Target, TIGR04076 family protein (bacterial): MGEDQVRDIVKQIVDITDEDWETFKTGSPGVYKFFTQIEQVGKHRIVAEVIESHYCAAGLKKGQKIVIEGGALIPEKSTAPLCMRAIGPLTGFVNTILEKIVDGQDPNDRVFKVAECLDPGLEAGGLGKVKFAVRTEPM
Starting antibody Fv, heavy and light chains: VH: QVQLQQSGAELARPGASVKLSCKASGYLFIVGYSQWLKQRPGQGLEWIGAILAFFYRKKFTQKFKDKATLTADKSSTTAYMQLSSLASEDSAVYYCARGLNKSSGEDYWGQGTTLTVSS VL: QAVVTQESALTTSPGETVTLTCRSSTGADADDHTFNWVQEKPDHLFTGLIGGTDKRNPGVPARFSGSLIGDKAALIITGAQTEDEAIYFCALVYKQIAVFGGGTKLTVL

Predicted structure:
Amino acid sequence: MGEDQVRDIVKQIVDITDEDWETFKTGSPGVYKFFTQIEQVGKHRIVAEVIESHYCAAGLKKGQKIVIEGGALIPEKSTAPLCMRAIGPLTGFVNTILEKIVDGQDPNDRVFKVAECLDPGLEAGGLGKVKFAVRTEPM
Amino acid sequence: QVQLQQSGAELARPGASVKLSCKASGYLFIVGYSQWLKQRPGQGLEWIGAILAFFYRKKFTQKFKDKATLTADKSSTTAYMQLSSLASEDSAVYYCARGLNKSSGEDYWGQGTTLTVSS
Amino acid sequence: QAVVTQESALTTSPGETVTLTCRSSTGADADDHTFNWVQEKPDHLFTGLIGGTDKRNPGVPARFSGSLIGDKAALIITGAQTEDEAIYFCALVYKQIAVFGGGTKLTVL
């Protein structure tokens, strides 16, 4: 992807000035690389599927999904309640997946594939516990 | 080759809704805006709104904010516009177009979809 | 809100230079206002000519150029050709919303 295409994409997503574009281009090579790979990022959907739920006050149930595309949570495609205690732990998984996609690696080949909500569960001084299987799907 | 293929003509009654489609090919649909425009005979072009498929970010001319609903399907590279509470003034040719930035504008256009609202 | 004004009609001859203008009621600050130019030929054939005020789109003939002249956007056709007979729309992009002018009908005799 050439520089003119990257600049057009960035200008569409954020309204960057020509001066700030020059600063970004030279000062942010990692983020620049992300935009050179934006097509690959856009071909993946991240799905956190509830595989276990016990006493969840927010009402998350097994089989419900939280859908993330391009690093953003997509409420319209998510079937689970968007509990912040569930979403918080997912941010590390999302970042790891995006880094792998940008580097041309398999985003499903990760050390951890299961995330948990912040409630430690009944036996650990909490009450509820929700577990997600986190995967990427092609779009 | 860049192409925008729009759905066929629609005939609707007042008060109904209609969903128009715009199938994009030959470019990176997911990182660009799909724009929608209205042309009534003798009245030039009205810009309705646009959707950036990557984030589903939407922008509207105020007149159409409650009239039009914009969606996109990244996997089929298709943009949609639903028009609600149809009235006779909604009879027009509707176009989709690619782009909405300071560099390219509306460089490629669909063939148009004619909507007729009649009692 | 913003009103975009264009000449309703212009006439030129093959080989002549013609300038179409576009004025926004909100001004022409180059950083805040960009102008796009679109050509409509018979049977609703639309083609984008100029984006970002002065950027010719790929495949557009070199005789088309865009600029700011004073407080107006301009589409300049250097050496008009008979196939350039069309309606030309100017669109203001301001705060990421577009507003179209009424269009200029160019006749090439």
């Amino acid at each position: 992807m050439g520089e003119d295409q990257v600049r057009d994409i960035v200008k569409q997503i954020v309204d960057i000035t020509d001066e700030d574009w020059e600063t970004f281009k030279t000062g942010s090579p990692g983020v620049y690389k992300f935009f050179t790979q934006i097509e690959q990022v856009g071909k993946h959907r991240i799905v956190a599927e509830v595989i276990e739920s016990h006493y969840c006050a927010a009402g998350l149930k097994k089989g419900q999904k939280i859908v993330i595309e391009g690093g953003a949570l997509i409420p319209e495609k998510s079937t689970a309640p968007l509990c912040m205690r569930a979403i918080g732990p997912l941010t590390g998984f999302v970042n790891t997946i995006l880094e792998k996609i940008v580097d041309g690696q398999d985003p499903n080949d990760r050390v951890f594939k299961v995330a948990e909500c912040l409630d430690p569960g009944l036996e650990a001084g909490g009450l509820g516990k929700v577990k997600f299987a986190v995967r990427t799907e092609p779009m | 080759q860049v192409q925008l293929q729009q759905s066929g003509a629609e005939l609707a009654r007042p008060g109904a809704s209609v969903k128009l489609s715009c199938k994009a090919s030959g470019y990176l649909f997911i990182v660009g805006y799909s724009q929608w425009l209205k042309q009534r005979p003798g009245q030039g072009l009205e810009w309705i709104g646009a959707i950036l498929a990557f984030f589903y970010r939407k922008k509207f001319t105020q007149k159409f904010k409650d009239k039009a609903t914009l969606t996109a399907d990244k996997s089929s590279t298709t943009a949609y516009m639903q028009l609600s509470s149809l009235a006779s003034e909604d009879s027009a040719v509707y176009y989709c177009a690619r782009g909405l930035n300071k560099s390219s504008g509306e460089d490629y256009w669909g063939q148009g979809t004619t909507l007729t609202v009649s009692s | 809100q913003a009103v975009v004004t264009q000449e309703s009609a212009l006439t030129t001859s093959p080989g002549e230079t013609v300038t179409l203008t576009c004025r926004s009621s909100t001004g022409a600050d180059a950083d805040d206002h960009t102008f796009n130019w679109v050509q409509e030929k018979p049977d609703h054939l639309f083609t984008g000519l100029i984006g970002g005020t002065d950027k010719r789109n790929p495949g557009v003939p070199a005789r088309f150029s865009g600029s700011l002249i004073g407080d107006k956007a301009a589409l300049i056709i250097t050496g008009a050709q008979t196939e350039d007979e069309a309606i030309y729309f100017c669109a203001l992009v301001y705060k990421q919303i577009a507003v179209f002018g009424g269009g200029t009908k160019l006749t090439v005799l």

Residues are numbered sequentially along each chain. The structures and binding effects described here are plausible, but all of them are computed, none measured.

The site on the target combines greasy patches (Ile9, Ile13, Ile38, Val41, Ala72, Ile74) with acidic residues (Asp8, Asp15, Glu39, Glu69) and a lysine, Lys77. In the starting model the heavy chain does nearly all the work. Leu28, Ile30 and Val31 in its first loop and Leu52, Phe54 and Phe55 in its second cover the greasy patches. Tyr56 hydrogen-bonds to target Glu69 and Lys77, Arg57 to the backbone of target Ile13, and Lys74 and Lys102 form salt bridges with target Glu69 and Asp15. A variant predicted to beat the working design replaces it; otherwise the working design stays as it is.

**Light-chain Asp32→Phe/Gln96→Lys**

Where does the light-chain Asp32→Phe/Gln96→Lys variant land relative to the working design? Above it, by prediction, so both substitutions are carried forward. Gln96, in the third light-chain loop, only grazes target Asp15. Lys96 forms a salt bridge with Asp15, hydrogen-bonds to the backbone of target Lys11 and contacts target Gln12, though heavy-chain Lys102 loses its own bridge to Asp15. Residue 32 has no steady contact before or after. A positive charge facing an acidic residue probably helps, but the two substitutions are not tested apart.

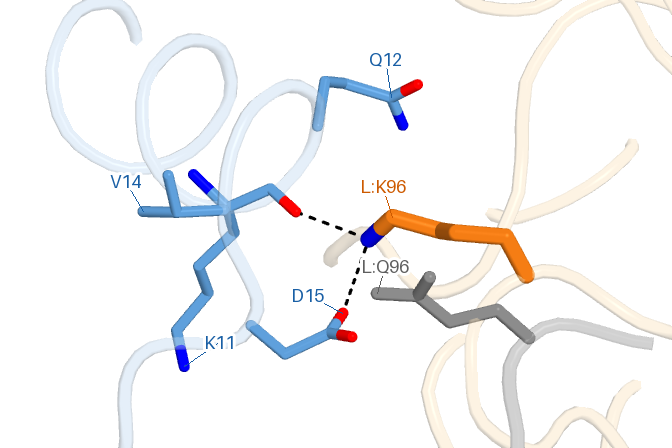
Light-chain Gln96→Lys, with the old side chain in gray, the new one in orange and target residues Lys11, Gln12, Val14 and Asp15 in blue. Throughout, dashed lines are the polar contacts of just the one model drawn; the text follows the consensus of the predictions, so the two can differ.

**Heavy-chain Ile30→Val/Tyr56→Leu**

What is the binding outcome of heavy-chain Ile30→Val/Tyr56→Leu? A large predicted reduction. In the working design Tyr56 hydrogen-bonds to target Glu69 and packs against Glu69, Ile74 and Lys77; Leu56 keeps none of this. Val30 also loses the contacts Ile30 makes with target Glu39 and Gly42. Leucine cannot hydrogen-bond through its side chain, which probably matters beside Glu69, but the shares of the two substitutions are unknown.

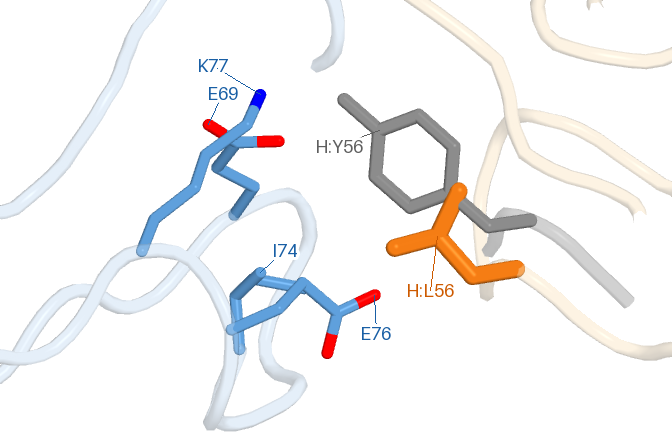
Heavy-chain Tyr56→Leu beside target residues Glu69, Ile74, Glu76 and Lys77.

**Heavy-chain Ile30→Glu/Leu100→His**

Is heavy-chain Ile30→Glu/Leu100→His expected to be affinity-enhancing or affinity-reducing? Expected to be reducing, and strongly. Ile30 packs against target Glu39 and Gly42, while Glu30 only brushes them. His100 gains a hydrogen bond from its backbone to target Gln12, yet Tyr56 loses its bond to target Glu69. A likely contributor is the placing of a negative side chain near Glu39, which is also negative.

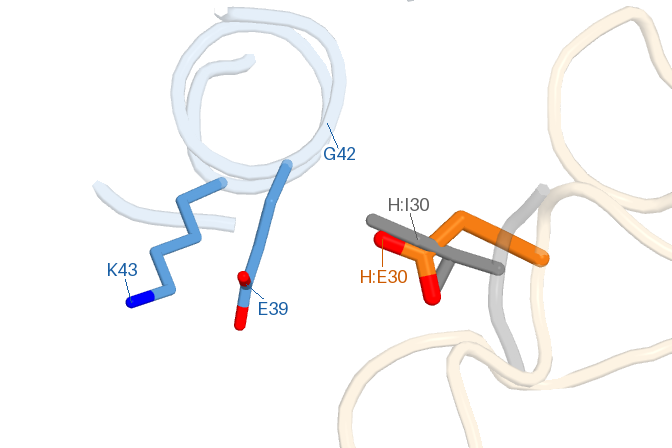
Heavy-chain Ile30→Glu beside target residues Glu39, Gly42 and Lys43.

**Heavy-chain Tyr56→Glu/Gly99→Ser**

With respect to the target, does the heavy-chain Tyr56→Glu/Gly99→Ser variant bind more tightly than the working design? No; binding is predicted to be much weaker. Glu56 keeps only a slight touch on target Lys77 and loses Tyr56's contacts with target Glu69 and Ile74. Ser99 adds a backbone hydrogen bond to target Gln12, but light-chain Lys96 loses its salt bridge with target Asp15. Glutamate near Glu69 probably suffers from like charge.

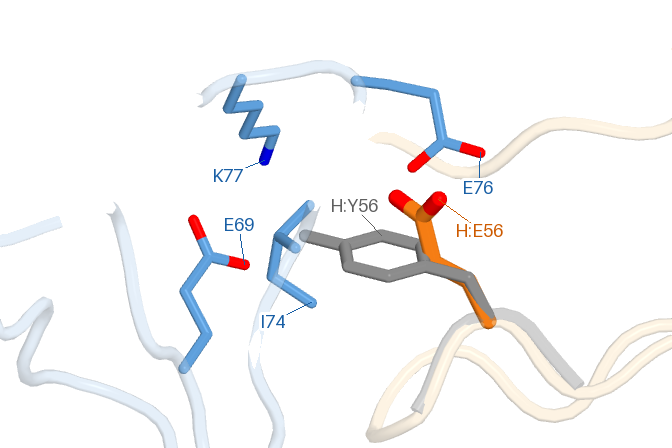
Heavy-chain Tyr56→Glu beside target residues Glu69, Ile74, Glu76 and Lys77.

**Heavy-chain Tyr56→Ser/Ser103→His**

Is heavy-chain Tyr56→Ser/Ser103→His likely to hurt the interaction with the target? Yes, the prediction is that it does. Ser56 makes no steady contact where Tyr56 made several. In the third heavy-chain loop, Ser103's hydrogen bond to target Asp8 gives way to His103 bonding to and packing on target Arg7. Serine is polar but small, so it probably cannot fill tyrosine's place.

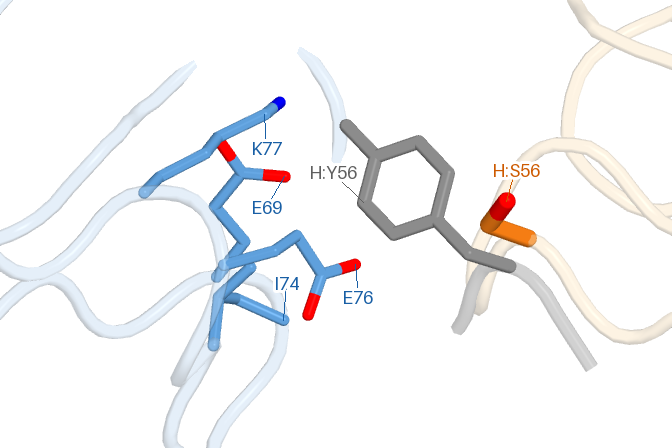
Heavy-chain Tyr56→Ser beside target residues Glu69, Ile74, Glu76 and Lys77.

**Heavy-chain Val31→Phe/Ser103→Tyr**

Which direction does binding move with heavy-chain Val31→Phe/Ser103→Tyr? Downward, by prediction. The contacts alone don't explain it. Phe31 keeps Val31's packing on target Ile9 and Ile38 and adds Glu39; Tyr103 trades a hydrogen bond with target Asp8 for one with Asp18, and packs on target Arg7 and Lys11. Against these gains, Phe54 loses target Gly42 and Tyr56 loses its packing on Glu69.

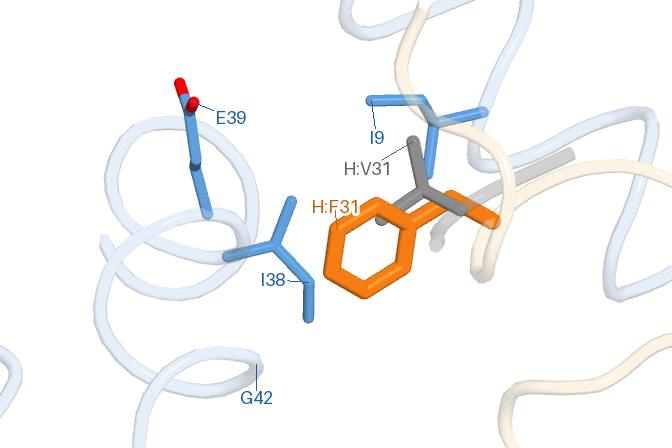
Heavy-chain Val31→Phe beside target residues Ile9, Ile38, Glu39 and Gly42.

**Heavy-chain Leu52→Tyr/Gly99→Arg**

Where does the heavy-chain Leu52→Tyr/Gly99→Arg variant land relative to the working design? Far below it, by prediction. Tyr52 still packs on target Ile13 and adds Gln12, and Arg99 gains a backbone hydrogen bond to Gln12. Elsewhere, Tyr56 loses both its hydrogen bond to target Glu69 and its packing there. The bulkier side chains may disturb their neighbors, but which one is responsible remains open.

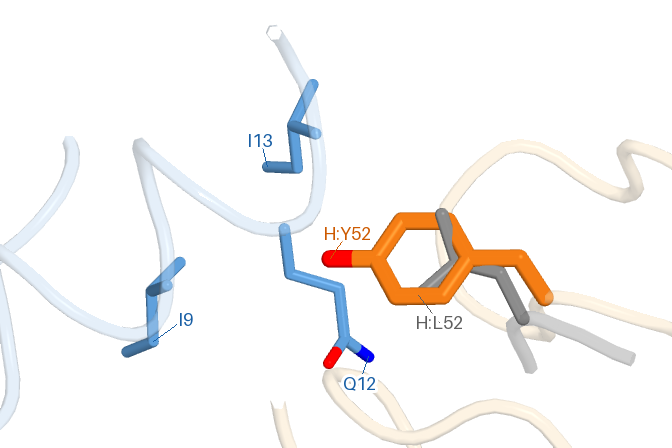
Heavy-chain Leu52→Tyr beside target residues Ile9, Gln12 and Ile13.

**Heavy-chain Phe55→Gln/Arg57→Asp**

What is the binding outcome of heavy-chain Phe55→Gln/Arg57→Asp? A large predicted reduction. Phe55 packs on target Gly70 and Ala72; Gln55 merely grazes Ile13. Arg57 hydrogen-bonds to the backbone of Ile13, and Asp57 makes no steady contact. Swapping a greasy ring for a polar side chain probably costs packing, but the loss at 57 comes with it and the two cannot be separated.

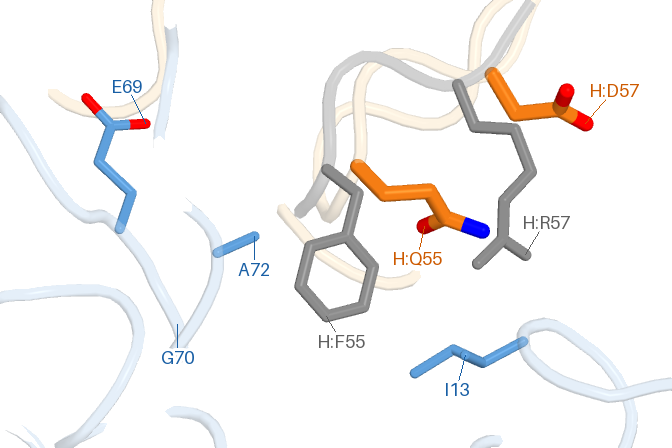
Heavy-chain Phe55→Gln and Arg57→Asp beside target residues Ile13, Glu69, Gly70 and Ala72.

**Heavy-chain Gly99→Val/Leu100→Val**

Is heavy-chain Gly99→Val/Leu100→Val expected to be affinity-enhancing or affinity-reducing? Expected to be neither, so the working design stays. Both original residues only skim target Gln12. Val99 does the same, and Val100 has no steady contact. With so little at stake in either place, a flat result is unsurprising.

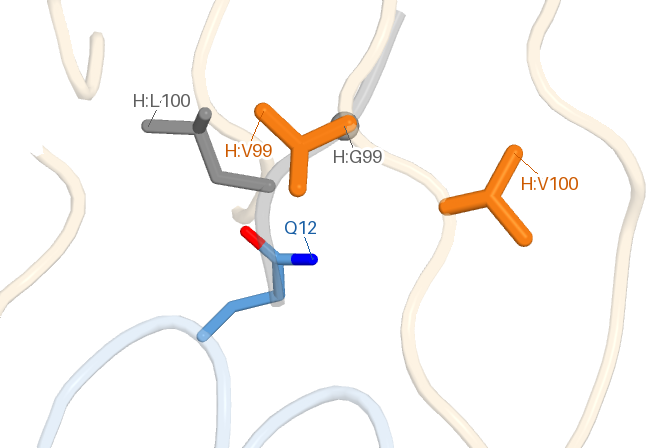
Heavy-chain Gly99→Val and Leu100→Val beside target residue Gln12.

**Heavy-chain Gly32→Tyr/light-chain Asn57→Ala**

With respect to the target, does the heavy-chain Gly32→Tyr/light-chain Asn57→Ala variant bind more tightly than the working design? Yes, it is predicted to bind more tightly, and both substitutions are carried forward. Gly32, in the first heavy-chain loop, barely reaches target Gln12. Tyr32 packs on Gln12 and Asp8 and hydrogen-bonds to Asp8. Light-chain residue 57 has no steady contact before or after, so the new contacts point to Tyr32, though no variant isolates it.

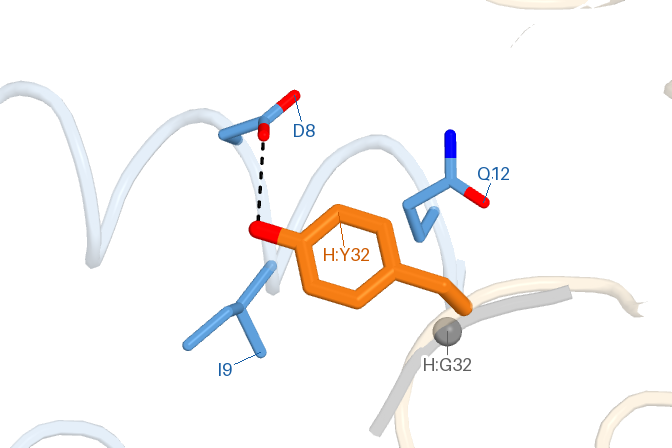
Heavy-chain Gly32→Tyr beside target residues Asp8, Ile9 and Gln12.

**Heavy-chain Phe55→Tyr/Glu106→Gln**

Is heavy-chain Phe55→Tyr/Glu106→Gln likely to hurt the interaction with the target? Yes, it likely does, according to the model. The local contacts suggest otherwise: Tyr55 keeps target Ala72, adds Ile13 and hydrogen-bonds to the backbone of Gly70. Tyr56 does lose its packing on target Lys77. Residue 106 touches nothing steadily in either form, so the cause is unclear.

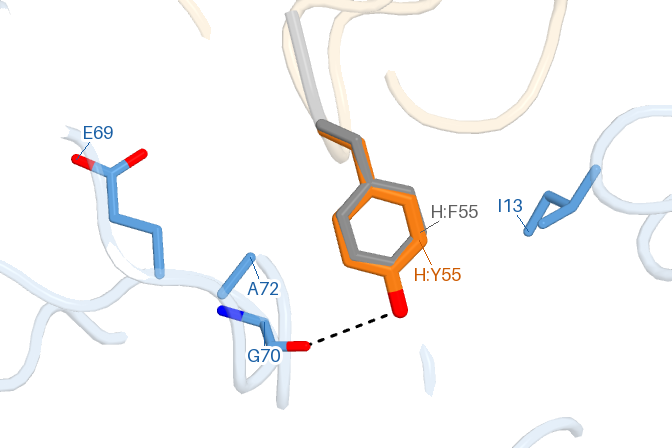
Heavy-chain Phe55→Tyr beside target residues Ile13, Glu69, Gly70 and Ala72.

**Heavy-chain Leu28→Tyr/Tyr56→Arg**

Which direction does binding move with heavy-chain Leu28→Tyr/Tyr56→Arg? Far downward, by prediction. Tyr28 packs on target Glu39 just as Leu28 does. Arg56 keeps target Ile74 and forms a salt bridge with Glu76, but loses Tyr56's contacts with Glu69 and Lys77. The new bridge evidently does not make up for the whole change, perhaps because a positive side chain suits neighboring Lys77 poorly.

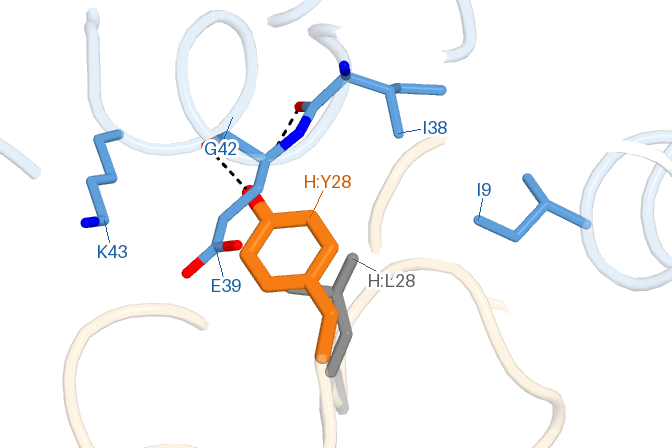
Heavy-chain Leu28→Tyr beside target residues Ile9, Ile38, Glu39, Gly42 and Lys43.

**Heavy-chain Phe55→Tyr/light-chain Asp31→Glu**

Where does the heavy-chain Phe55→Tyr/light-chain Asp31→Glu variant land relative to the working design? On par with it, by prediction, so nothing is carried forward. Tyr55 packs on target Ala72 as Phe55 does, and light-chain Glu31 only brushes target Thr17. Both aromatic rings appear to suit this greasy spot.

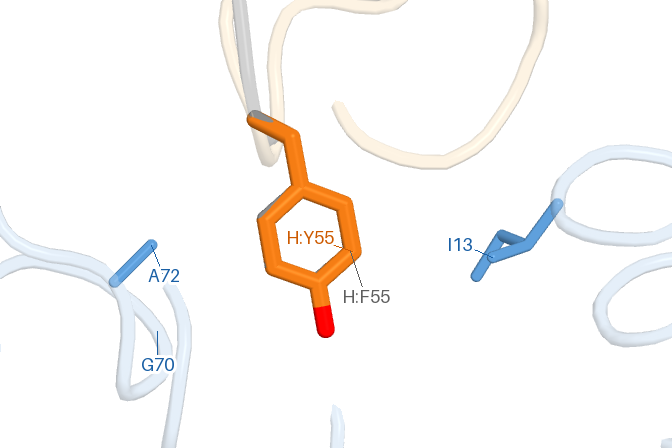
Heavy-chain Phe55→Tyr beside target residues Ile13, Gly70 and Ala72.

**Heavy-chain Tyr33→Trp/Gly99→Tyr**

What is the binding outcome of heavy-chain Tyr33→Trp/Gly99→Tyr? No meaningful shift is predicted, and the working design stays. Trp33 keeps the backbone hydrogen bond to target Gln12 and the packing there, and its side chain adds a bond to Gln12's backbone. Tyr99 only grazes Gln12, while Tyr32 loses its packing on target Asp8. Gains and losses may roughly cancel.

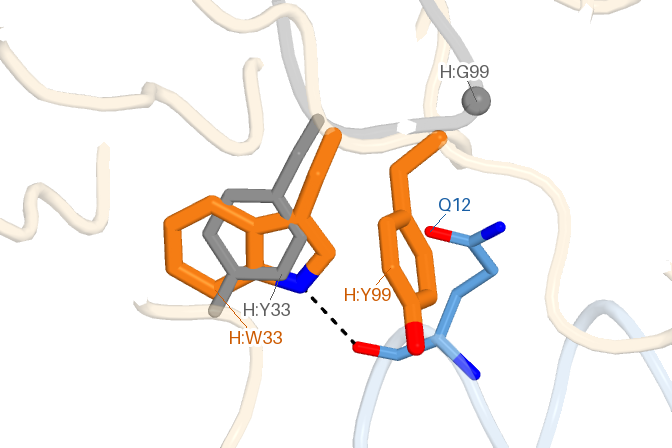
Heavy-chain Tyr33→Trp and Gly99→Tyr beside target residue Gln12.

**Heavy-chain Leu52→Asn/Tyr56→Trp**

Is heavy-chain Leu52→Asn/Tyr56→Trp expected to be affinity-enhancing or affinity-reducing? Expected to be reducing, by a large margin. Asn52 loses Leu52's packing on target Ile13, as might be expected of a polar side chain facing a greasy one. Trp56 still packs on target Ile74 and Lys77, but its hydrogen bond goes to Glu76 instead of Glu69. Either change could be the costly one.

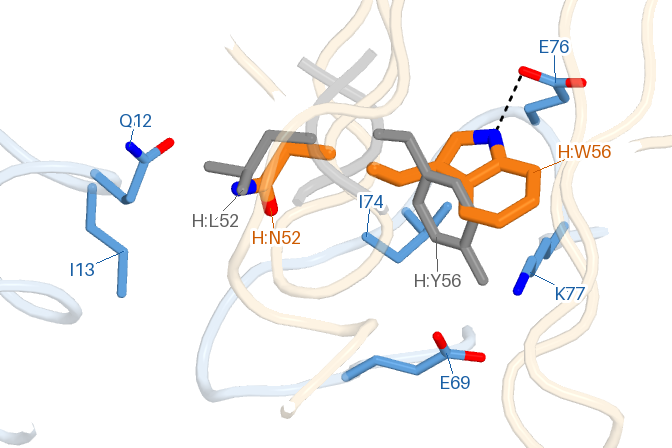
Heavy-chain Leu52→Asn and Tyr56→Trp beside target residues Gln12, Ile13, Glu69, Ile74, Glu76 and Lys77.

**Heavy-chain Leu28→Thr/Tyr32→Arg**

With respect to the target, does the heavy-chain Leu28→Thr/Tyr32→Arg variant bind more tightly than the working design? No; binding is predicted to be far weaker. Thr28 still packs on target Glu39. Arg32 keeps target Gln12 but loses both the hydrogen bond and the packing at Asp8, despite a charge that should suit an acidic partner. Phe55 and Tyr56 also lose contacts, with target Ala72 and Lys77.

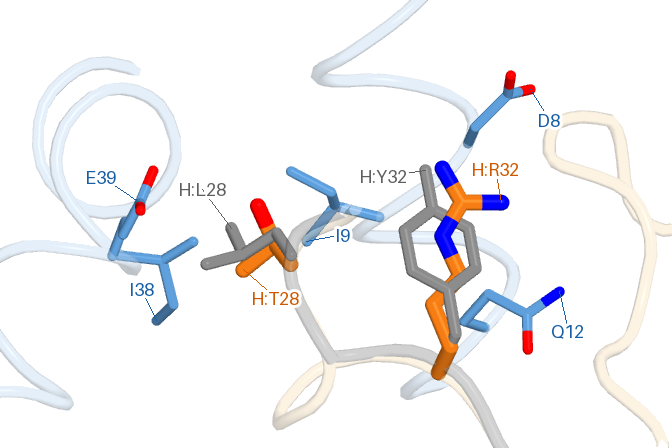
Heavy-chain Leu28→Thr and Tyr32→Arg beside target residues Asp8, Ile9, Gln12, Ile38 and Glu39.

**Heavy-chain Phe55→Tyr/Tyr56→Gln**

Is heavy-chain Phe55→Tyr/Tyr56→Gln likely to hurt the interaction with the target? Yes, it is predicted to. Tyr55 moves its packing from target Ala72 to Ile13. Gln56 makes no steady contact, so the hydrogen bond to target Glu69 and the packing on Ile74 and Lys77 all go. Glutamine is polar but lacks an aromatic ring, which may be why it cannot stand in for tyrosine.

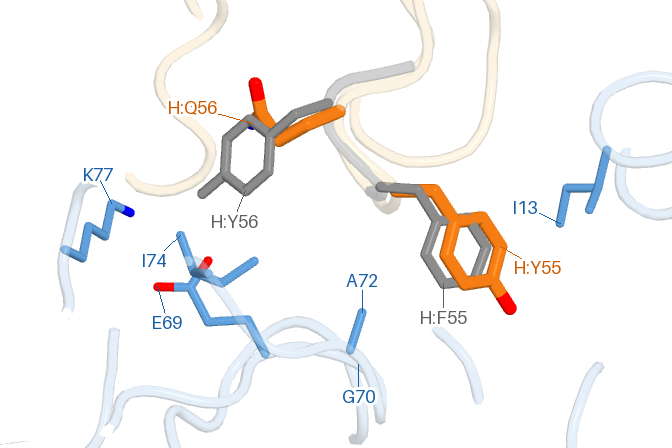
Heavy-chain Phe55→Tyr and Tyr56→Gln beside target residues Ile13, Glu69, Gly70, Ala72, Ile74 and Lys77.

**The design that stands**

The overall best is the working design carrying light-chain Phe32, Lys96 and Ala57 and heavy-chain Tyr32. It is predicted to bind far better than the starting design.

Final antibody Fv, heavy and light chains: VH: QVQLQQSGAELARPGASVKLSCKASGYLFIVYYSQWLKQRPGQGLEWIGAILAFFYRKKFTQKFKDKATLTADKSSTTAYMQLSSLASEDSAVYYCARGLNKSSGEDYWGQGTTLTVSS VL: QAVVTQESALTTSPGETVTLTCRSSTGADADFHTFNWVQEKPDHLFTGLIGGTDKRAPGVPARFSGSLIGDKAALIITGAQTEDEAIYFCALVYKKIAVFGGGTKLTVL

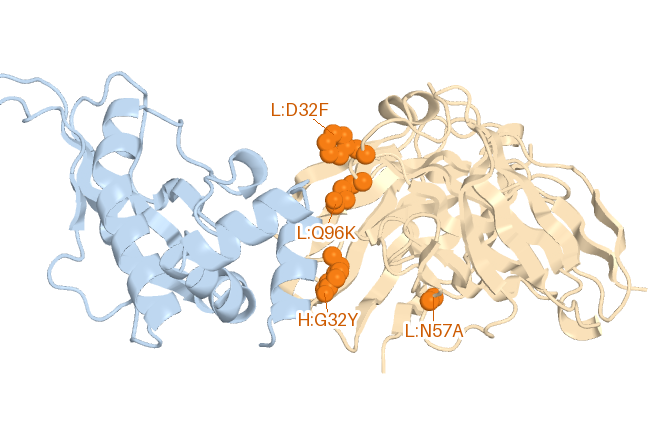
The whole final complex, with the target in pale blue, the binder in pale orange and the side chains that differ from the start as orange spheres.

**What this target wants from a binder**

The predictions favor a heavy chain that pairs greasy packing with a few well-placed polar contacts. Tyrosine at heavy-chain 56 has the most consistent support: leucine, glutamate, serine, arginine, tryptophan and glutamine all fare worse there, each alongside a second substitution, and all lose the hydrogen bond to target Glu69. Tyrosine at heavy-chain 32 and lysine at light-chain 96 are favored for reaching target Asp8 and Asp15.

Greasy side chains look right at heavy-chain 30 and 52, and an aromatic one at 55, where tyrosine gives mixed results and glutamine does badly in company. Arg57 is worth keeping for its bond to the backbone of target Ile13. Heavy-chain 33 accepts tryptophan, and 99 and 100 accept valine, with little predicted effect.

What to avoid is negative charge near target Glu39 and Glu69, and polar replacements where the binder covers greasy patches. Nor is positive charge a cure-all, since arginine does poorly at heavy-chain 32 and 56. Because every variant pairs two substitutions, these lessons are leanings, not proofs.